A binder at this site has to cope with a helix that mixes acidic, basic and small hydrophobic side chains, flanked by a strand and a charged loop. Covering such a surface takes water away from charged groups, which then need new partners. The target is a STAS/SEC14 domain-containing protein from Arenimonas, possibly just one domain of it, and the binder is an antibody Fv. All structures and binding effects here are computed; nothing has been measured.

Target: MTWKVQYLADEDVVQVTAQGLHDRAMLRELTRDAVAAGHRHGTPRFLIDHRLTRLALGTAEIFDMPKRGEDAGFGNQLRIAILIDADGPARADFEFYAVQCGNLGIHFMRLFFDRDQAMEWLKSDRRPPG

Starting Fv: VH: EVKLEESGGGLVQPGGSMKLSCVASGFTFKNPLMNWVRQSPEKGLEWVAEILPLEYDGVTYYAESVKGRFTISSDKSKRSVYLQMNNLRAEDTGIYFCSLWKKGFLYWGQGTLVTVSS VL: QAVVTQESALTTSPGETVTLTCRSSTGAITEDNSPNWVQEKPDHLFTGLIGGTSNRVPGVPARFSGSLIGDKAALTITGAQTDDEAIYFCALPLTTGAVFGGGTKLTVL

Computed backbone of the complex, before any changes:
């Protein structure tokens, strides 16, 4: 649907900017586009800007999503910052998704309202694995 | 080490069909970004198709020259990727390589020759 | 659609430094494009050399280096060896797939 994928070499981050109404299939395709860019450009760090996104997800669909991107080949280095609008209508849906991720032991994803804070968190994993 | 082994090439008549296979090994993650790339004298290296076989369904992309005729697919349990080629044309003749993007690097198999000739 | 252009052929001698270049029809190549370099030896033996502009694939000799020179991606071989005689391809990852240059045949005499 409508999202844009860019590699930001200065930050070594794949940025996805999304807008409009997204269902489960669109979020899965967005995730696959992001992961593909991560492998092409060699970065495990992702900023997914959902500040202009509304979600068309049911509770079962949200529960089924915590595994997306989990086996994407980045191991413990994977970091996904999701940037959302603090006053936006999708906030509760994204917060529920984050809780479901936590319940399944998925800790590579975190929500932010501030892009600079998201970027600082993404960069804070500068220690490469072994 | 990443290891890619293609098979299934050969001689086929125009309008015919052929299926290529690639077995991947030497890494542990489940959802590699797999590609088919072909080399011909006329066009050099040309990206053909890619798949990211995520847990639900693979997301597939195709070069415009092969859309509607070629289908990339995967079998995660066999660590295999396939390229089904239908309605083959003379310009599809070339050496077909399985390739893999991993953490910024492109890895290559040794290729399998496809000849489309009457 | 991007067209990637490379020198068709270059000649060098053992011990010399040679630089191959790669240009895109869509504009300057930057680190955001993550240009790649790939070596082809007989018989169609392809080996990745460089990813992400300048990162060597594990096991690639240090004499191979990648960089940006002006609007172009560059592969430099410092101290060329006779077995570096090969065809070298530039590749640009795209949003979907990749585009390859026509290749540069490097002769080492």
């Amino acid at each position: 649907m409508t999202w844009k994928v860019q590699y930001l070499a200065d930050e070594d981050v794949v940025q996805v900017t999304a807008q409009g109404l997204h269902d489960r299939a669109m979020l899965r395709e967005l995730t696959r586009d992001a992961v593909a860019a991560g492998h092409r450009h060699g970065t495990p760090r992702f900023l997914i800007d959902h500040r202009l996104t509304r979600l068309a997800l049911g509770t079962a669909e949200i529960f089924d999503m915590p595994k997306r991107g989990e086996d994407a080949g980045f191991g413990n280095q994977l970091r996904i910052a999701i940037l959302i609008d603090a006053d936006g209508p999708a906030r509760a849906d994204f917060e529920f998704y984050a809780v479901q991720c936590g319940n399944l032991g998925i800790h590579f994803m975190r929500l932010f309202f501030d892009r600079d804070q998201a970027m600082e968190w993404l960069k804070s994993d500068r220690r490469p694995p072994g | 080490e990443v290891k890619l082994e293609e098979s299934g090439g050969g001689l086929v008549q125009p309008g015919g069909s052929m299926k290529l296979s690639c077995v991947a090994s030497g890494f542990t993650f489940k959802n590699p970004l797999m590609n088919w790339v072909r080399q011909s004298p006329e066009k050099g290296l040309e990206w053909v198709a890619e798949i990211l076989p995520l847990e639900y369904d693979g997301v597939t992309y195709y070069a415009e020259s092969v859309k509607g005729r070629f289908t990339i697919s995967s079998d995660k349990s066999k660590r295999s990727v396939y390229l089904q080629m239908n309605n083959l044309r003379a310009e599809d003749t070339g050496i077909y390589f399985c390739s893999l993007w991993k953490k910024g690097f492109l890895y290559w198999g040794q290729g399998t020759l496809v000849t489309v000739s009457s | 659609q991007a067209v990637v252009t490379q020198e068709s052929a270059l000649t060098t001698s053992p011990g010399e430094t040679v630089t191959l270049t790669c240009r895109s029809s869509t504009g300057a190549i930057t680190e955001d494009n993550s240009p790649n370099w790939v070596q082809e030896k007989p018989d169609h033996l392809f080996t990745g050399l460089i990813g992400g502009t300048s990162n060597r694939v594990p096991g690639v000799p240090a004499r191979f280096s990648g960089s940006l020179i002006g609007d172009k991606a560059a592969l430099t071989i410092t101290g060329a060896q006779t077995d570096d005689e090969a065809i070298y391809f530039c590749a640009l990852p795209l949003t979907t797939g990749a585009v390859f240059g026509g290749g540069t045949k490097l002769t080492v005499l």

Numbering runs sequentially along each chain. Binder residues are marked VH or VL, and the rest belong to the target. Each variant is built on and compared with the baseline, the best design so far.

The first variant, VH p.Asn31Phe with VH p.Gly58Ile, is predicted to bind much worse. In CDR-H1, VH Asn31 loses its hydrogen bond to the Asp71 backbone, and neighbouring VH Lys30 loses its salt bridge to Asp71. Neither new side chain finds a steady partner, so the lost polar contacts may go uncompensated.

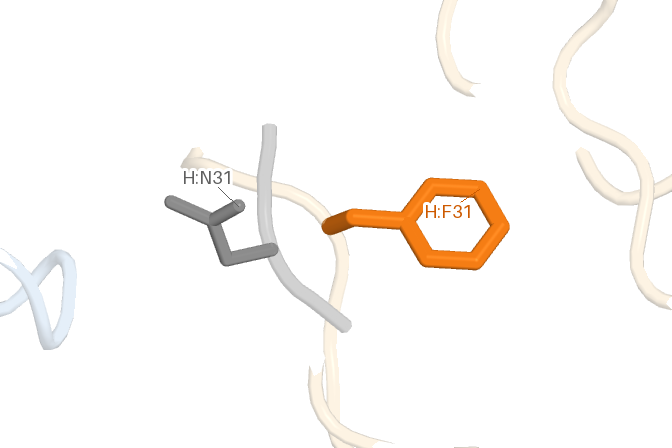
VH p.Asn31Phe, with the old binder laid onto the new pose and no target residue near enough to draw; close-ups show old side chains gray, new ones orange and target residues blue. Dashes in these pictures mark polar contacts in a single prediction; the discussion ignores those that don't recur across predictions.

VL p.Glu31Lys with VL p.Gly97Ala is predicted to bind better, and becomes the baseline. Before and after, VL 31 in CDR-L1 only grazes Tyr7 and Ala9, while VL 97 in CDR-L3 grazes Arg40. The charge reversal might suit nearby Asp10, but no new contact explains the gain.

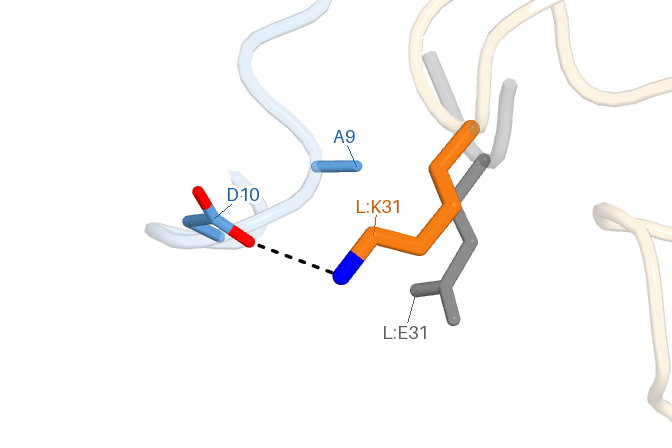
VL p.Glu31Lys beside target Ala9 and Asp10.

Combining VH p.Asn31Lys, p.Glu50Gln, p.Leu54Tyr and p.Tyr56Ser gives a variant predicted to bind far worse, with no reliable pose. In the baseline's CDR-H2, VH Glu50 forms a salt bridge with Arg40 and VH Tyr56 rests against Arg28 and Arg68. Losing that charge and that ring could both matter.

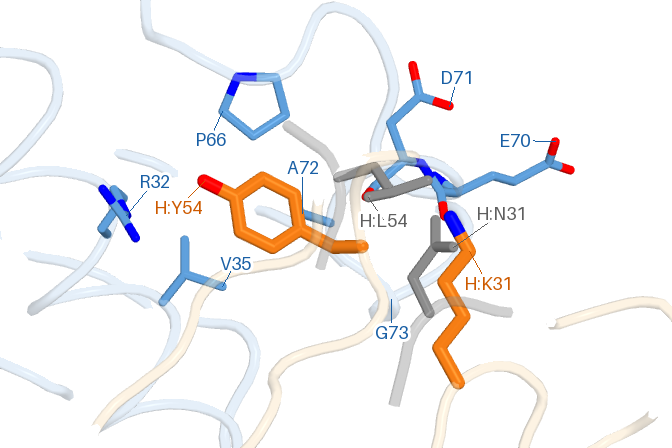
VH p.Asn31Lys and p.Leu54Tyr with target Arg32, Val35 and Glu70 to Gly73.

With VL p.Asp32Gly and VL p.Thr96Tyr, the Fv is predicted to bind worse. VL Tyr96 gains a hydrogen bond and packing with Asp33, but glycine gives up VL Asp32's packing on Tyr7 and hydrogen bond to the Ala9 backbone. The loss at the strand seems to outweigh the gain at the helix.

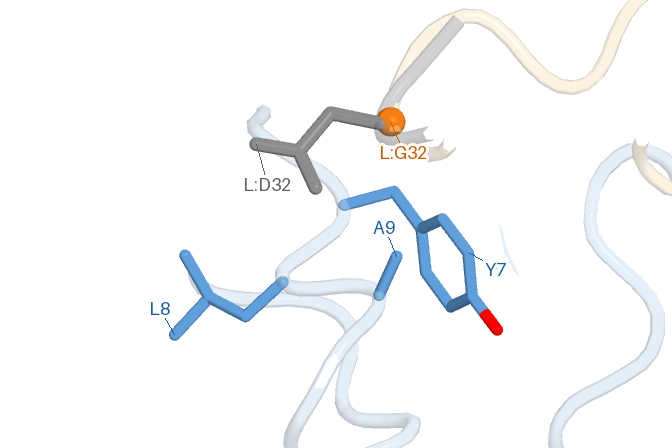
VL p.Asp32Gly beside target Tyr7, Leu8 and Ala9.

VH p.Leu52Phe plus VL p.Leu94Gly is predicted to bind worse. The CDR-H2 ring keeps contact with Arg32 and trades Ala36 for Val35, while VL 94 loses its backbone hydrogen bond to Arg40. Glycine may leave CDR-L3 too flexible to hold that bond.

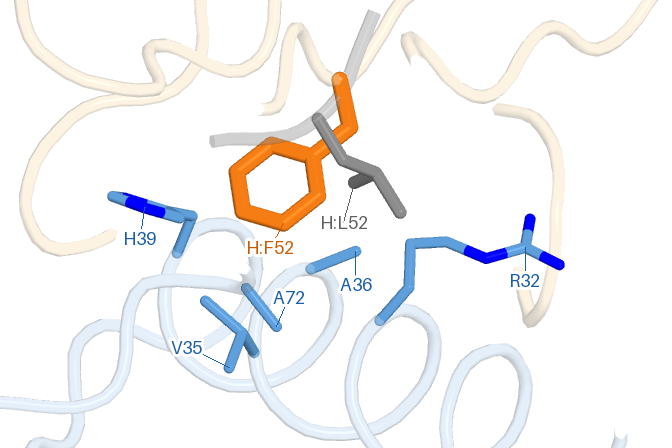
VH p.Leu52Phe among target Arg32, Val35, Ala36 and His39.

Pairing VH p.Leu33Gln with VH p.Glu50Gln yields a variant predicted to bind far worse, and its placement is uncertain. VH Leu33 had covered Ala36, His39 and Arg40, and VH Glu50 had balanced Arg40's charge. Neutral, polar glutamine is probably a poor substitute for either job.

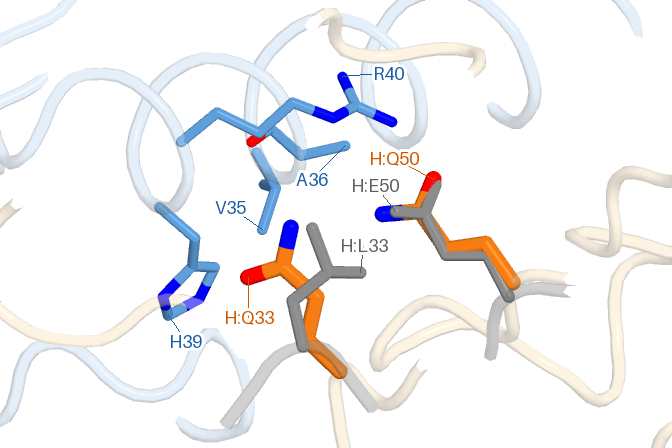
VH p.Leu33Gln and p.Glu50Gln, laid onto the earlier pose, with target Ala36, His39 and Arg40.

The set VH p.Pro53Ser, p.Tyr56Ser and p.Gly104Arg with VL p.Ser34Lys is predicted to bind much worse, with no dependable pose. In the baseline, VH Gly104 of CDR-H3 bonds backbone to backbone with His39, and VL Ser34 hydrogen-bonds to His41. Long cationic side chains may crowd this end of the helix, though the other replacements could contribute.

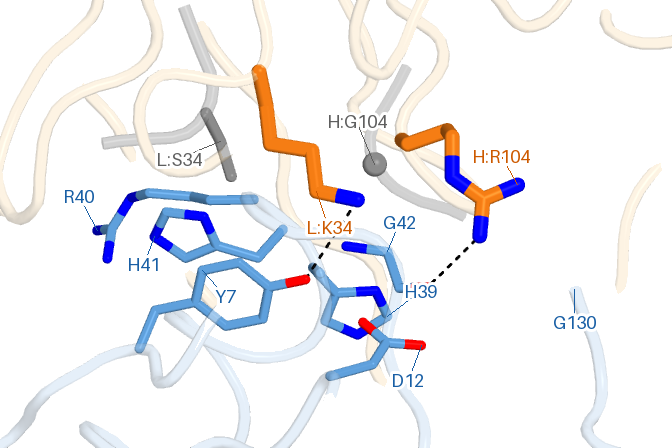
VL p.Ser34Lys and VH p.Gly104Arg around target His39, Arg40 and His41.

For VH p.Leu54Phe with VL p.Thr95Leu, predicted binding is essentially unchanged, so the baseline stays. VH 54 has no steady contact either way. VL Leu95 adds packing on Val5 and keeps the hydrogen bond to Arg40, which uses its backbone and so can survive a side-chain swap.

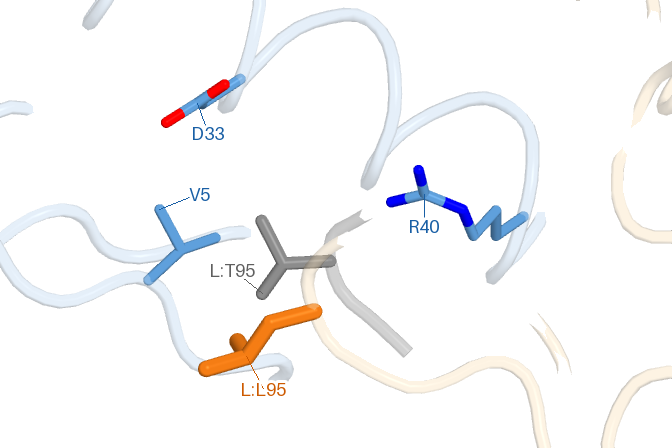
VL p.Thr95Leu with target Val5, Asp33 and Arg40.

VH p.Leu54Ile alongside VL p.Asp32Gly is predicted to bind worse. VH 54 remains unengaged, the Tyr7 packing and Ala9 hydrogen bond disappear again, and VH Leu33 slips off Arg40. Two setbacks sharing VL Gly32 suggest that the aspartate is a useful anchor.

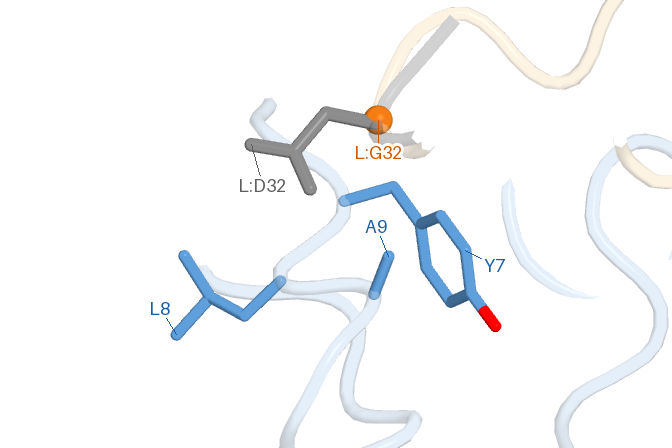
VL p.Asp32Gly next to target Tyr7, Leu8 and Ala9.

The variant carrying VH p.Asn31Phe and VL p.Thr96Arg is predicted to bind better, and both replacements enter the baseline. VL Thr96 merely brushed Arg40, whereas arginine reaches Glu29 and Asp33 and forms salt bridges, the likeliest source of the gain. VH Phe31 has no steady contact, but in this baseline the asparagine had no hydrogen bond to lose.

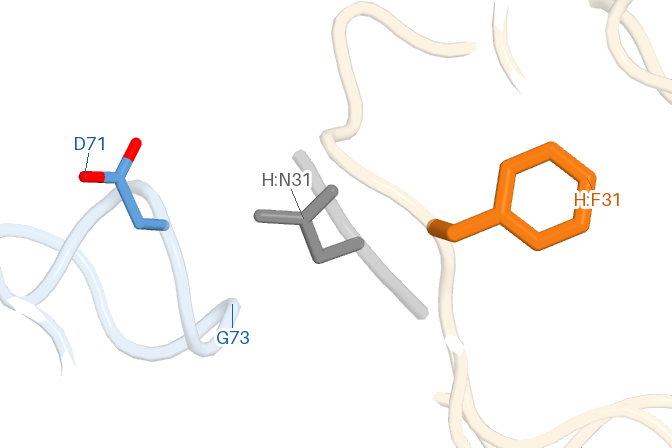
VH p.Asn31Phe near target Asp71 and Gly73.

With VH p.Gly104Phe and VL p.Ser34Asn, the Fv is predicted to bind far worse. The backbone bond from VH 104 to His39 goes, as does VH Trp101's packing on His39. VL Asn34 still lies against His41 but hydrogen-bonds to the Arg40 backbone instead. Bulk at VH 104 plausibly pushes CDR-H3 off the helix.

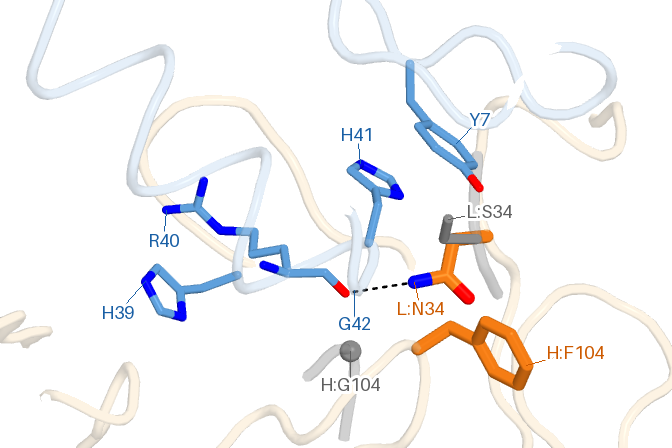
VL p.Ser34Asn and VH p.Gly104Phe around target His39 to Gly42.

VH p.Phe29Tyr with VL p.Arg96Lys is predicted to bind about as well as the baseline and is not kept. VH Tyr29 gains packing on Asp71, Ala72 and Gly73 without net benefit. Lysine preserves the salt bridges to Glu29 and Asp33, suggesting that either positive side chain can serve.

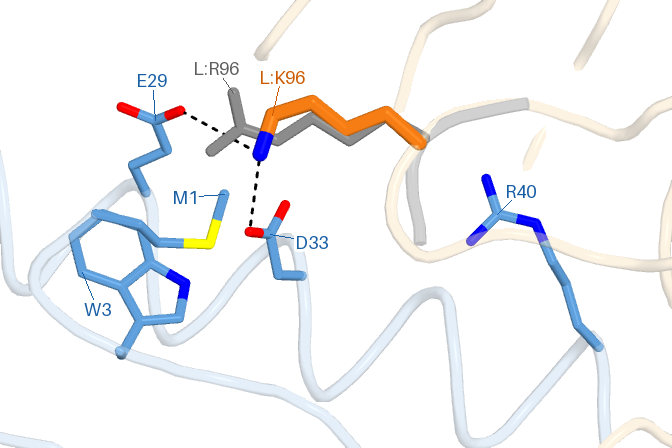
VL p.Arg96Lys with target Glu29, Asp33 and Arg40.

Together, VH p.Pro53Ile, p.Gly58Ile and p.Phe105Leu and the reversion VL p.Ala97Gly are predicted to bind better, and all are carried forward. None of these VH positions steadily touches the target before or after, and VL 97 still only skims Arg40. However, VH Leu54 now packs on Ala72, and VH Glu55 makes a backbone hydrogen bond to Glu70 despite their like charges. Replacing proline and glycine may reshape CDR-H2. VH Phe31 and VH Ile58, unfavorable together in the first variant, now coexist, so context evidently matters.

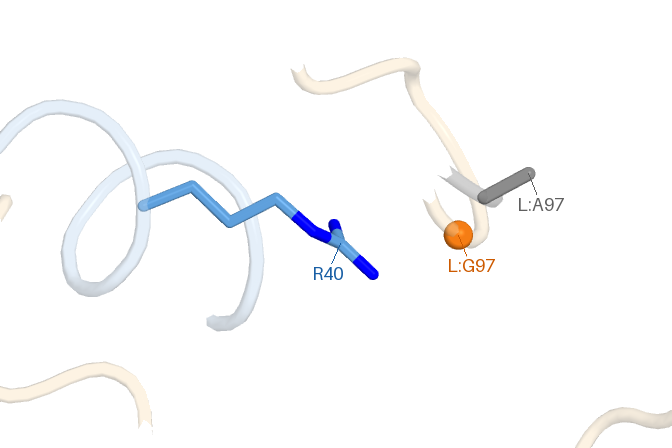
VL p.Ala97Gly beside target Arg40.

A variant with VH p.Phe31Asn, VH p.Tyr56Arg, VL p.Ser34Asp and VL p.Leu94Glu is predicted to bind far worse, and the pose shifts. VH 31 loses the packing it had by now gained on Ala72 and Gly73. VH 56 trades its Lys67 and Glu70 contacts for a salt bridge to Asp71. VL Asp34 holds His41, but VL 94 loses its bond to Arg40, and VH Leu33 leaves Ala36 and His39. One new ion pair apparently cannot repay this.

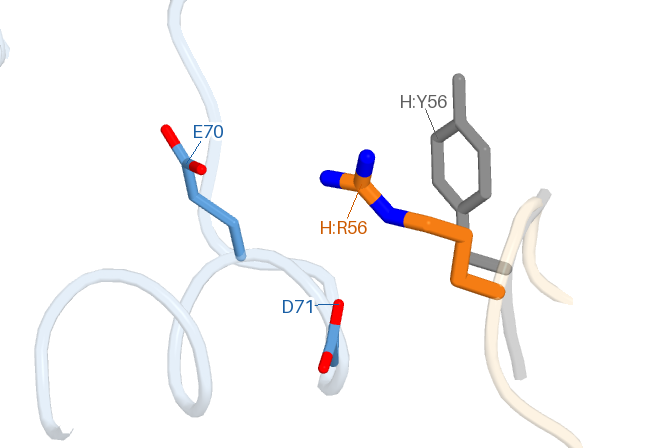
VH p.Tyr56Arg with target Glu70 and Asp71, the old binder laid onto the new pose.

VH p.Leu52Phe, p.Tyr56Phe and p.Trp101Tyr with VL p.Ser34Gly are predicted to bind worse. VH Phe52 moves from Arg32 toward Ala36 and His39, and VH Phe56 exchanges Lys67 and Glu70 for Arg68. The smaller VH Tyr101 keeps Arg40 but loses His39, while VL Gly34 lets go of His41. Any of these could contribute.

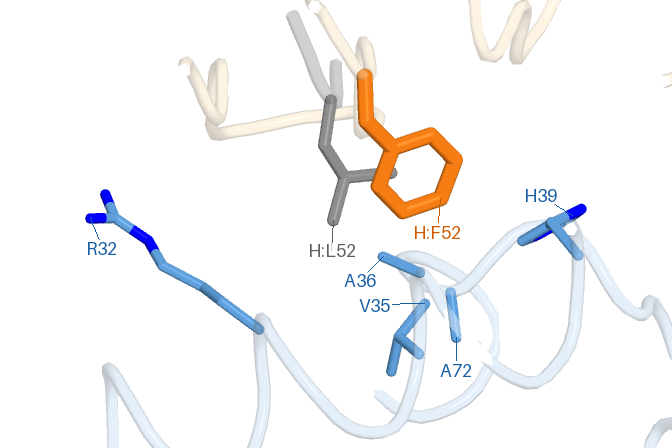
VH p.Leu52Phe against target Arg32, Val35, Ala36 and His39.

VH p.Leu54Arg with VL p.Ser34Lys is predicted to bind much worse, with no trustworthy pose. The baseline has VH Leu54 on Ala72 and VL Ser34 on His41. Arginine may be repelled by Arg28 and Arg32, and lysine may be too long for its place.

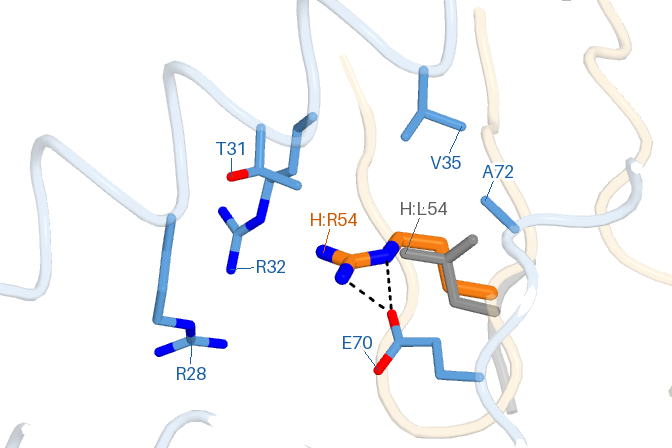
VH p.Leu54Arg near target Arg28, Arg32, Glu70 and Ala72.

The best design overall is the thirteenth variant, predicted to bind far better than the start and with a confidently modelled interface. It carries VH p.Asn31Phe, p.Pro53Ile, p.Gly58Ile and p.Phe105Leu, plus VL p.Glu31Lys and p.Thr96Arg.

Final Fv: VH: EVKLEESGGGLVQPGGSMKLSCVASGFTFKFPLMNWVRQSPEKGLEWVAEILILEYDIVTYYAESVKGRFTISSDKSKRSVYLQMNNLRAEDTGIYFCSLWKKGLLYWGQGTLVTVSS VL: QAVVTQESALTTSPGETVTLTCRSSTGAITKDNSPNWVQEKPDHLFTGLIGGTSNRVPGVPARFSGSLIGDKAALTITGAQTDDEAIYFCALPLTRGAVFGGGTKLTVL

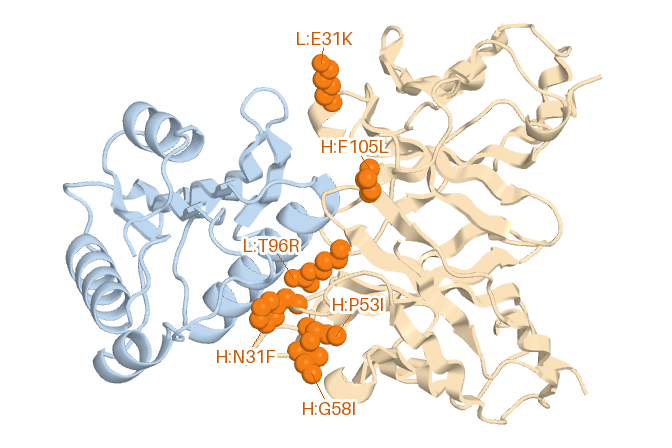
The final complex, target pale blue and binder pale orange, with side chains that differ from the start as orange spheres.

The predictions favor a binder that surrounds target Arg40, with an acid at VH 50, leucine at VH 33, tryptophan at VH 101 and backbone hydrogen bonds from VL 94 and 95. Next to it, they favor glycine at VH 104 for His39 and serine at VL 34 for His41. Along the helix, a cation at VL 96 meets Glu29 and Asp33, VH Asp57 pairs with Arg28 and Arg32, and VH Leu52 covers Arg32 and Val35. At the edges, VL Asp32 holds the strand, while VH Phe31, Leu54 and Tyr56 pack against the Lys67 to Gly73 loop.

They disfavor neutralizing VH Glu50, enlarging VH Gly104 or VH Leu52, replacing VL Ser34 or VH Tyr56, and putting glycine at VL 32 or 94. Since every variant combines replacements, these preferences for individual positions remain inferences.